# A nanobody against the helix and strands of a DUF7320 domain

The binder covers a surface where a helix lies beside the edge of a β-sheet, with short loops at the margins. This surface belongs to a DUF7320 domain-containing protein from Tevenvirinae phages.

Target sequence: MISDKKFKQEEFVGLCKDFAQACANKKPGSQVTLKQDPLVNGVIVTISYNGKQSHVSLTLTRDGSVKMETILGYV

Starting nanobody: QVQLVESGGGSVQAGGSLRLSCAASGNIRDLFNMGWFRQAPGKEREGVAALWTLSGRAYYADSVKGRFTVSLDNAKNTVYLQMNSLKPEDTALYYCAAEEEYDVNLGPLNLDYDYWGQGTQVTVSA

Predicted complex (target, then binder):
């Protein structure tokens, strides 16, 4: 959990975009993409730089909480 | 695989309205954005409107803001483009497109979409 705040769907959408944009801004020259996670209400953020990738999962849980996890080895 | 089928194109006089439809089928649960693009004769294809399928949040080219509305009917897996106050310069072949992976640096109206329909013609006469 990254916040005690409860999020509506629209707020979660904004959070995902803001997070992904912040990632792109912090590392110029990176590629940052978003994919919808088909199993949960969430997205996978992929950050690619110098041939290496990082994956972060953002999920809106049923109680309105946002969960953020770094995923190693996601393909 | 995703299939996109457009309909609703036609001829209309300036100031008129048309509603385009794009029915999506196949592995549509993985789609991130769906959108509308257009290509006028002799011009490059350009983004018109797109939406994030998870939220319905819409994005528009400046040239169509306030006149066009993109929307999604989740029950029918159909994206619509309501085109109002049509102008002759809106004459083009309109394509529905969908992408699974959204590149934040390119934006929602970039041509890097994965799936494309065959297009539907919109002709606006003066």
């Amino acid at each position: 959990m990254i916040s005690d705040k409860k999020f509506k769907q629209e707020e979660f959408v904004g959070l995902c975009k803001d997070f992904a944009q912040a990632c792109a801004n912090k590392k110029p020259g990176s590629q940052v993409t978003l994919k919808q996670d088909p199993l949960v209400n969430g997205v996978i953020v992929t950050i690619s730089y110098n041939g290496k990738q990082s994956h972060v999962s953002l999920t809106l849980t049923r109680d309105g909480s946002v969960k953020m996890e770094t995923i190693l080895g996601y393909v | 695989q995703v299939q996109l089928v457009e309909s609703g194109g036609g001829s209309v006089q300036a100031g008129g309205s048309l509603r385009l439809s794009c029915a999506a089928s196949g592995n549509i649960r993985d789609l991130f954005n769906m959108g509308w693009f257009r290509q006028a004769p002799g011009k490059e294809r350009e983004g018109v409107a797109a939406l994030w399928t998870l939220s319905g949040r819409a994005y528009y080219a400046d040239s169509v803001k306030g006149r066009f509305t993109v929307s999604l009917d989740n029950a029918k897996n159909t994206v619509y483009l309501q085109m109002n106050s049509l102008k002759p310069e809106d004459t083009a072949l309109y394509y529905c497109a969908a992408e699974e992976e959204y590149d934040v640096n390119l934006g929602p109206l970039n041509l890097d979409y994965d799936y494309w329909g065959q297009g539907t013609q919109v002709t606006v006469s003066a």

Every structure here is predicted, and every verdict on binding is computed from those structures rather than measured. Residues are numbered sequentially along each chain, not by an antibody scheme. Each round edits the parent sequence, meaning the best nanobody so far, and is compared with it.

## The CDR2 and CDR1 flanks

True or false: Tyr59Trp, in CDR2, would favor binding to the target. False; it is predicted to disfavor binding and is dropped. Tyr59 lies against Lys17 of the target's helix and hydrogen-bonds to it. Tryptophan, bulkier and without a hydroxyl, finds no lasting contact.

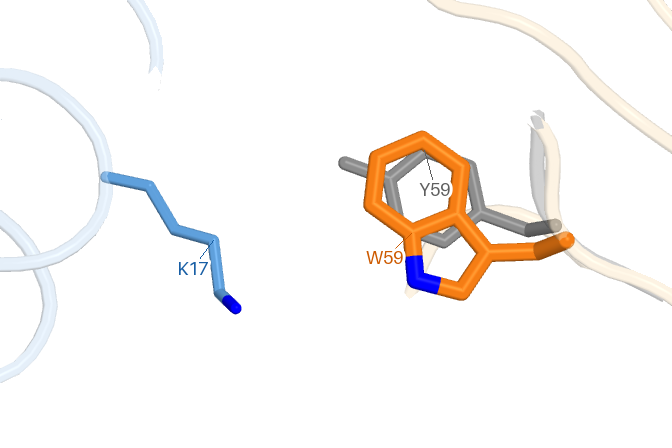
Tyr59Trp beside target Lys17, with the old side chain gray, the new one orange and target residues blue. These views use one predicted model apiece and draw its polar contacts as dashes; the text counts only contacts that most of the models share.

How should the CDR1 variant Arg29Lys rank against the parent sequence? Level with it in predicted binding, so arginine stays. A backbone hydrogen bond to target Gln36 fades to a glancing contact, which suggests that this bond contributes little.

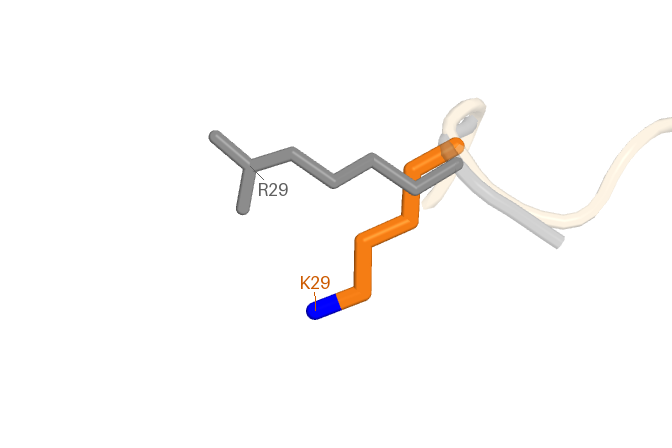
Arg29Lys, with no target residue near enough to be drawn.

## CDR3 along the target's strand

Might Glu100Tyr be expected to bind more poorly? No; predicted binding is similar, and the edit is not kept. Glu100 only brushes target Leu34, Lys35 and Gln36, and tyrosine only brushes the first two. Meanwhile, the backbone hydrogen bond to target Gln36 passes from binder Arg29 to Leu31.

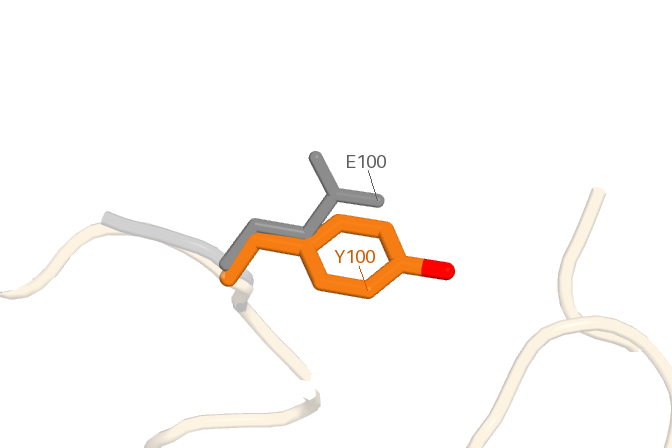
Glu100Tyr, with no target residue in drawing range.

If the binder carried Glu100Leu, would binding get stronger? No, it is predicted to stay about the same, so Glu100 remains. Leucine also just skims target Leu34 and Lys35, and new hydrogen bonds from binder Leu31 and Thr53 to target Gln36 bring no evident gain. Position 100 seems too peripheral for its chemistry to matter much.

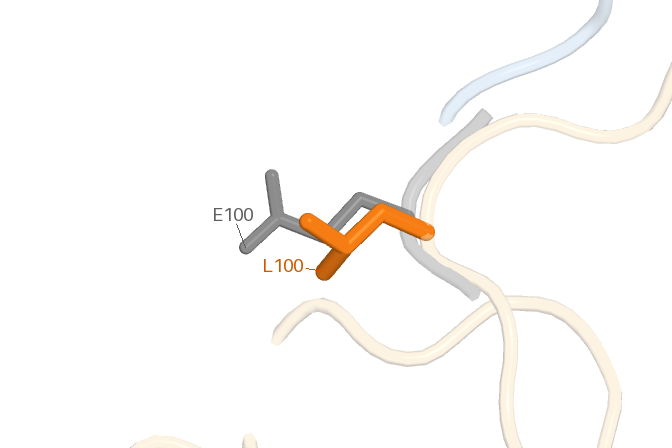
Glu100Leu, with no target residue close enough to show.

Is Tyr102Asp a neutral change? No, it is predicted to be detrimental and is discarded. Tyr102 rests on target Leu34, and their backbones hydrogen-bond. With aspartate, the binder has no reliably modelled placement, so there are no contacts to explain the loss.

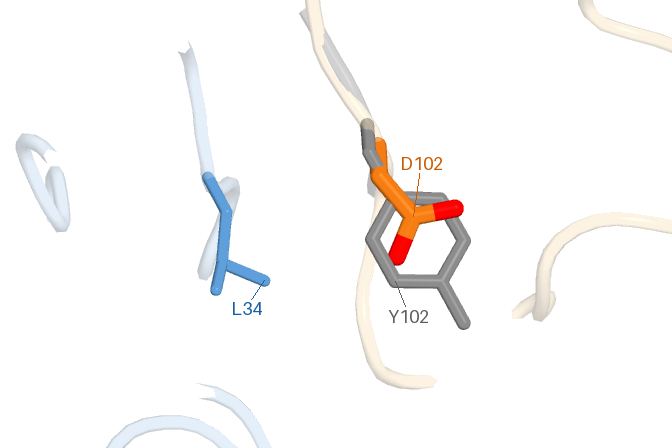
Tyr102Asp and target Leu34.

True or false: Tyr102Glu would favor binding. True, by prediction, and this variant becomes the parent sequence. Glutamate gives up the packing on target Leu34 but keeps the backbone bond and forms a salt bridge with target Lys17. One methylene longer than aspartate, it plausibly reaches a charge that the shorter acid cannot.

The neighbors shift too. Binder Arg57 no longer sits near the like charge of target Lys17 and settles on target Val13, while Asn105 hydrogen-bonds to target Gln21. Binder Arg29 loses its bond to target Gln36, and Asp103 its packing on target Thr33.

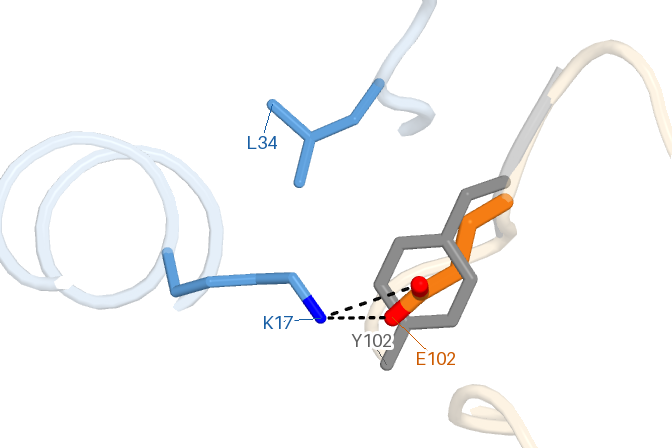
Tyr102Glu with target Lys17 and Leu34.

Where should Asn105Arg rank against the parent sequence? Above it in predicted binding, so it is carried forward. Asparagine hydrogen-bonds to target Gln21. Arginine instead lies across target Ala24 and bonds to the backbone of target Ala24, Lys27 and Ser30, with a further bond to Ser30. Its long side chain and multiple donors probably suit the carbonyls exposed where the helix gives way to a loop.

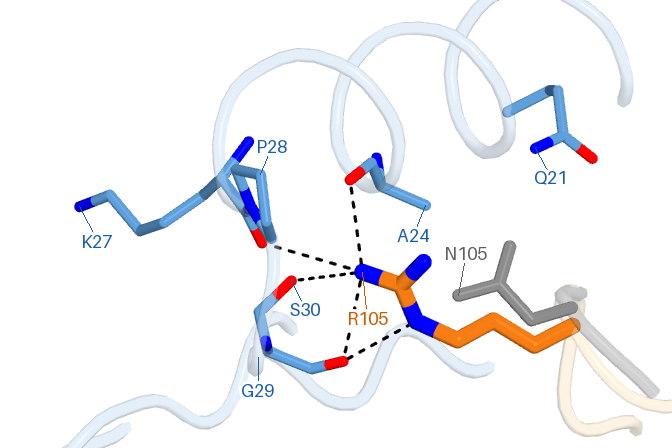
Asn105Arg among target Gln21, Ala24, Lys27 and Ser30.

## Between the helix and the strands

Might a variant combining Phe32Leu in CDR1, Leu54Ile in CDR2 and Val104Leu in CDR3 bind more poorly? Yes, far poorer binding is expected, and none of the edits is kept. Phe32 spans target Leu34, Lys35 and Gln36, whereas leucine reaches only Leu34. Ile54 adds target Val13 to its Gln36 contact, and Leu104 touches the same residues as valine. Binder Trp52 trades target Cys16 for Leu34. Losing the broad ring at 32 is a plausible cause, but no edit is tested alone.

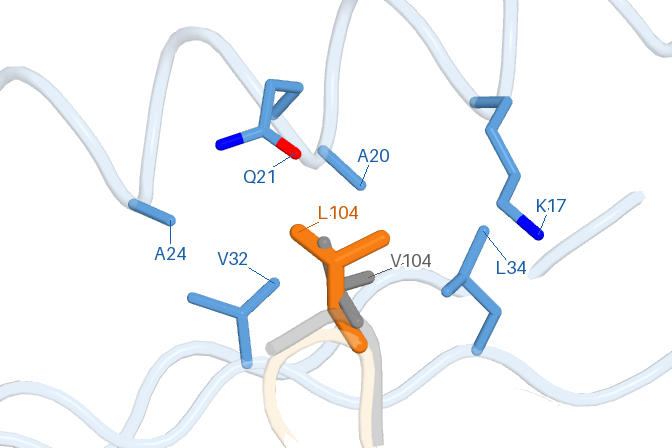
Val104Leu with target Ala20, Gln21, Val32 and Leu34.

Would binding get stronger with Glu102Trp? No, it is predicted to weaken greatly, so glutamate stays. Tryptophan keeps the backbone bond and presses against target Lys17 and Leu34, but cannot form the salt bridge. Binder Tyr59 also loses its bond to Lys17, and Trp52 and Arg57 lose packing on the target's helix. A large ring appears to be a poor substitute for a well-placed charge.

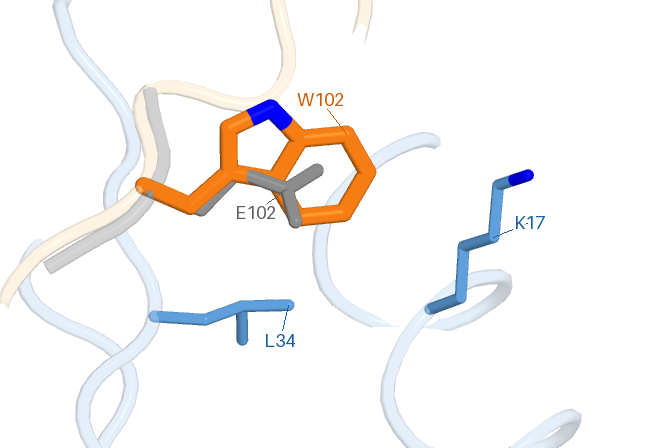
Glu102Trp beside target Lys17 and Leu34.

Is Asp103Thr, in CDR3, neutral for binding? No, the prediction is that it is detrimental, and it is set aside. Aspartate hydrogen-bonds to target Gln31, while threonine merely grazes target Gln31, Val32 and Thr33. The carboxylate probably offers the glutamine a better-placed acceptor than the hydroxyl does.

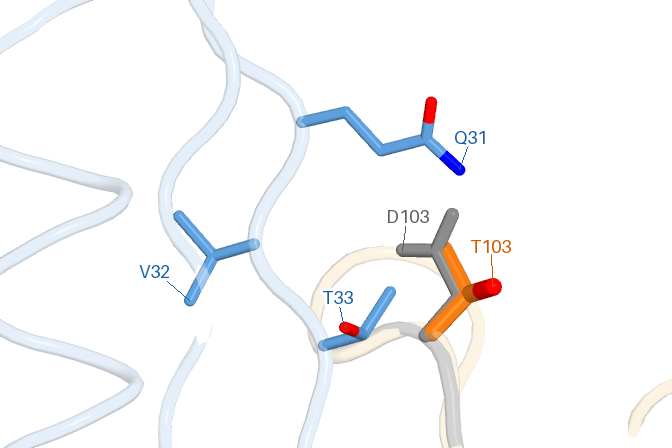
Asp103Thr with target Gln31, Val32 and Thr33.

True or false: Leu54Ile, Arg57Gln and Glu102Gly together would favor binding. False; predicted binding is far worse, and the parent sequence stands. Ile54 again adds target Val13, but Gln57 loses both the packing on Val13 and a salt bridge that arginine by now makes with target Glu10. Gly102 keeps only its backbone bond, and binder Trp52 leaves target Cys16 and Val43. Removing two salt bridges could explain the drop, though the edits cannot be weighed separately.

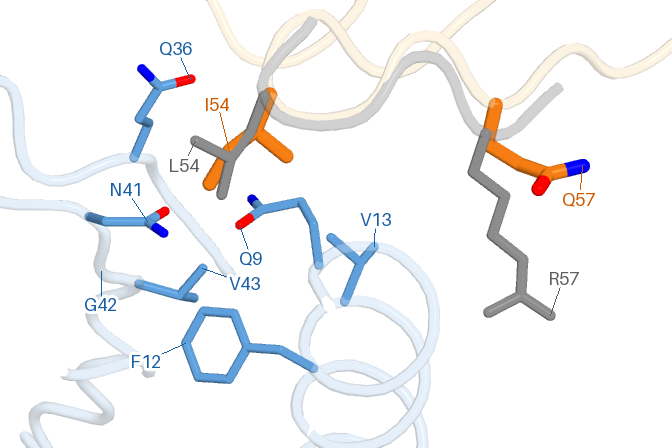
Leu54Ile and Arg57Gln near target Gln9, Phe12, Val13, Gln36 and Val43.

How should a CDR2 variant with Ser55Glu, Arg57Lys and Tyr59Met rank? Level with the parent sequence in predicted binding, and it is not adopted. Position 55 leaves target Val13 and just brushes target Gln9. Lys57 and Met59 hold no stable contacts, giving up those with target Glu10, Val13 and Lys17, and binder Trp52 again leaves target Cys16 and Val43. The contacts do not explain why so much loss is tolerated, but the result hints that Glu102 matters more than Arg57.

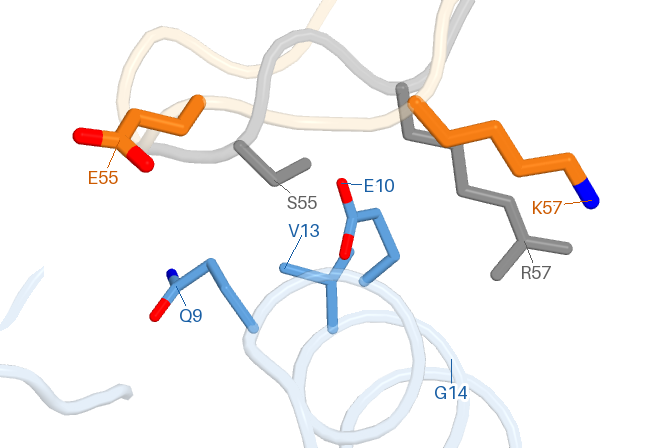
Ser55Glu and Arg57Lys with target Gln9, Glu10, Val13 and Gly14.

## The site around target Lys17 and Leu34

Might Val104Ile be expected to bind more poorly? No; it is predicted to bind better and joins the parent sequence. Valine sits among target Ala20, Gln21, Val32 and Leu34, with a backbone bond to Val32. Isoleucine keeps all this and reaches target Lys17, which binder Phe32 now touches as well. The extra carbon likely fills this largely nonpolar groove more fully while preserving the β-branching that suits strand pairing.

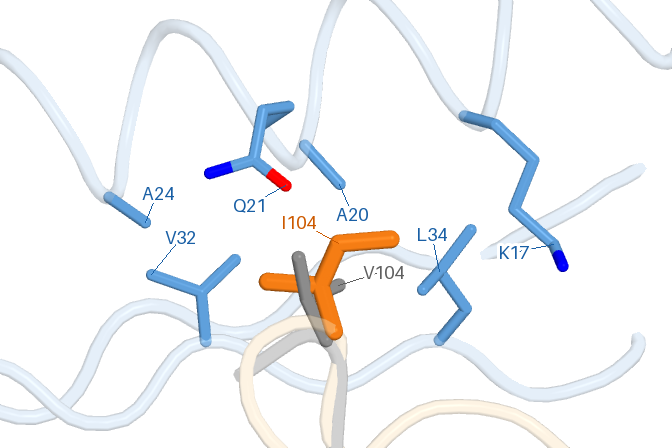
Val104Ile among target Lys17, Ala20, Gln21, Val32 and Leu34.

If the binder carried Tyr59Glu, would binding get stronger? No, computed binding stays about the same, and tyrosine is retained. The hydrogen bond to target Lys17 disappears, and no salt bridge replaces it. Binder Leu54 and Ser55 gain contacts with target Gln9 and Glu10, while Phe32 and Trp52 lose target Lys17 and Val43, respectively. The bond from position 59 thus seems dispensable here. The earlier tryptophan penalty may reflect bulk, or the absence of Glu102 in that round.

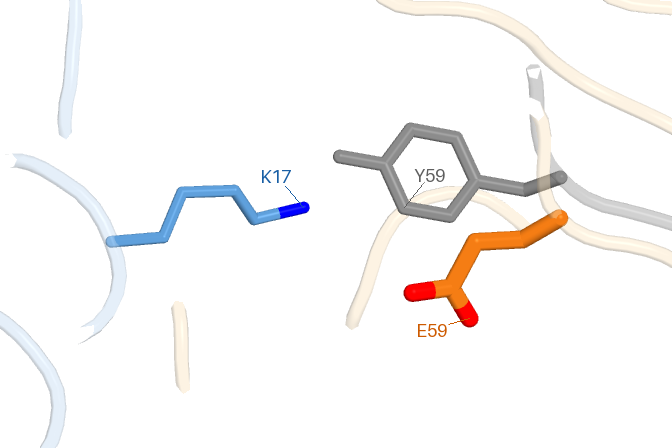
Tyr59Glu and target Lys17.

Is Glu101Val, in CDR3, a neutral edit? No, it is modelled as detrimental and is dropped. Glutamate hydrogen-bonds to target Thr33 and lies along both Thr33 and Lys35, while valine keeps only the Thr33 packing. Binder Phe32 also loses target Lys17, although Leu54 gains a backbone bond to target Gln9. This polar face of the strand seems to prefer a longer side chain that can accept a hydrogen bond.

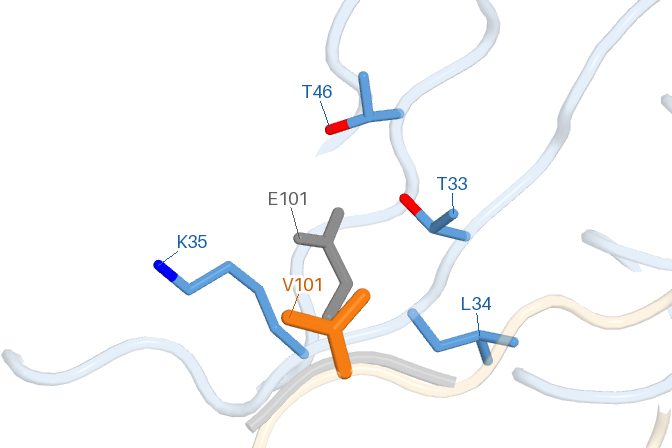
Glu101Val with target Thr33, Leu34 and Lys35.

True or false: Leu31Phe in CDR1, with Trp52Val and Leu54Phe in CDR2, would favor binding. True; predicted binding improves, and all three are kept. Position 31 hardly meets target Gln36 before or after. Trp52 covers target Val13, Cys16, Lys17 and Val43, while valine touches only Val13. Position 54, however, expands from target Gln36 alone to Gln9, Phe12, Val13, Gln36 and Val43. Binder Phe32 gains target Val43, and Ser55 leaves target Val13. Shrinking residue 52 may let the ring at 54 settle into this hydrophobic patch, but no edit can take the credit alone.

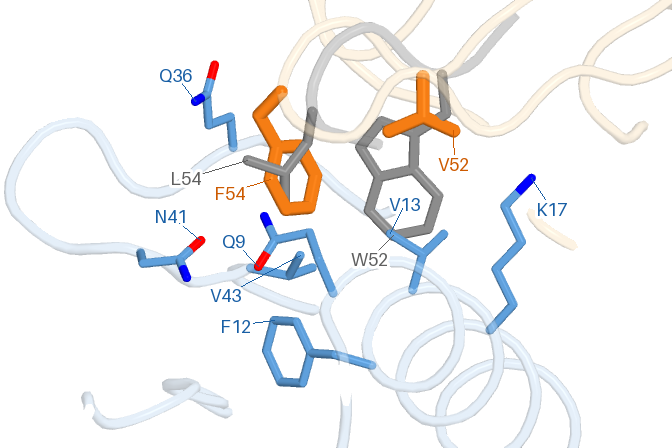
Leu54Phe and Trp52Val with target Gln9, Phe12, Val13, Lys17, Gln36 and Val43.

## What this target wants

The best design overall carries Leu31Phe, Trp52Val, Leu54Phe, Tyr102Glu, Val104Ile and Asn105Arg. Its interface is confidently modelled, and its predicted binding is far better than that of the starting nanobody.

Its sequence: QVQLVESGGGSVQAGGSLRLSCAASGNIRDFFNMGWFRQAPGKEREGVAALVTFSGRAYYADSVKGRFTVSLDNAKNTVYLQMNSLKPEDTALYYCAAEEEEDIRLGPLNLDYDYWGQGTQVTVSA

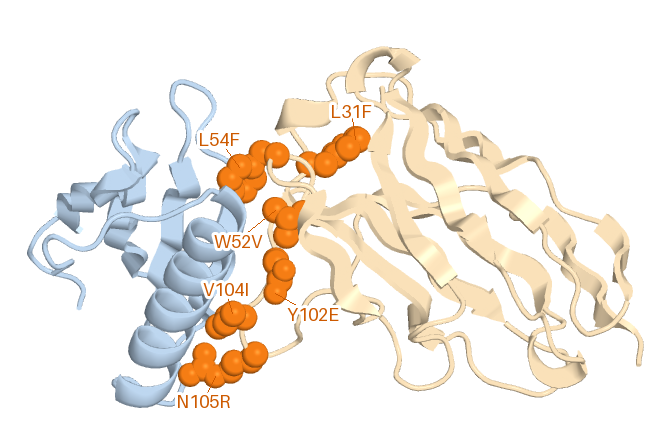
The final complex, with the target pale blue, the binder pale orange and side chains that differ from the start as orange spheres.

The predictions favor a CDR3 that pairs its backbone with target Val32 and Leu34, with binder positions 101 to 105 carrying much of the interface. They favor glutamate at 101 for target Thr33 and Lys35, glutamate at 102 to reach target Lys17, and aspartate at 103 for target Gln31. Isoleucine at 104 suits the groove between helix and strand, and arginine at 105 suits the backbone at the helix's end.

On less direct evidence, they also favor phenylalanines at binder positions 32 and 54 around target Val43, with a small hydrophobic residue at 52. Binder positions 29 and 100 tolerate the edits tried, as do 55, 57 and 59 when changed together with Glu102 in place. The predictions argue against tryptophan at 59 or 102, a shorter acid at 102, and short β-branched residues in place of the acids at 101 and 103.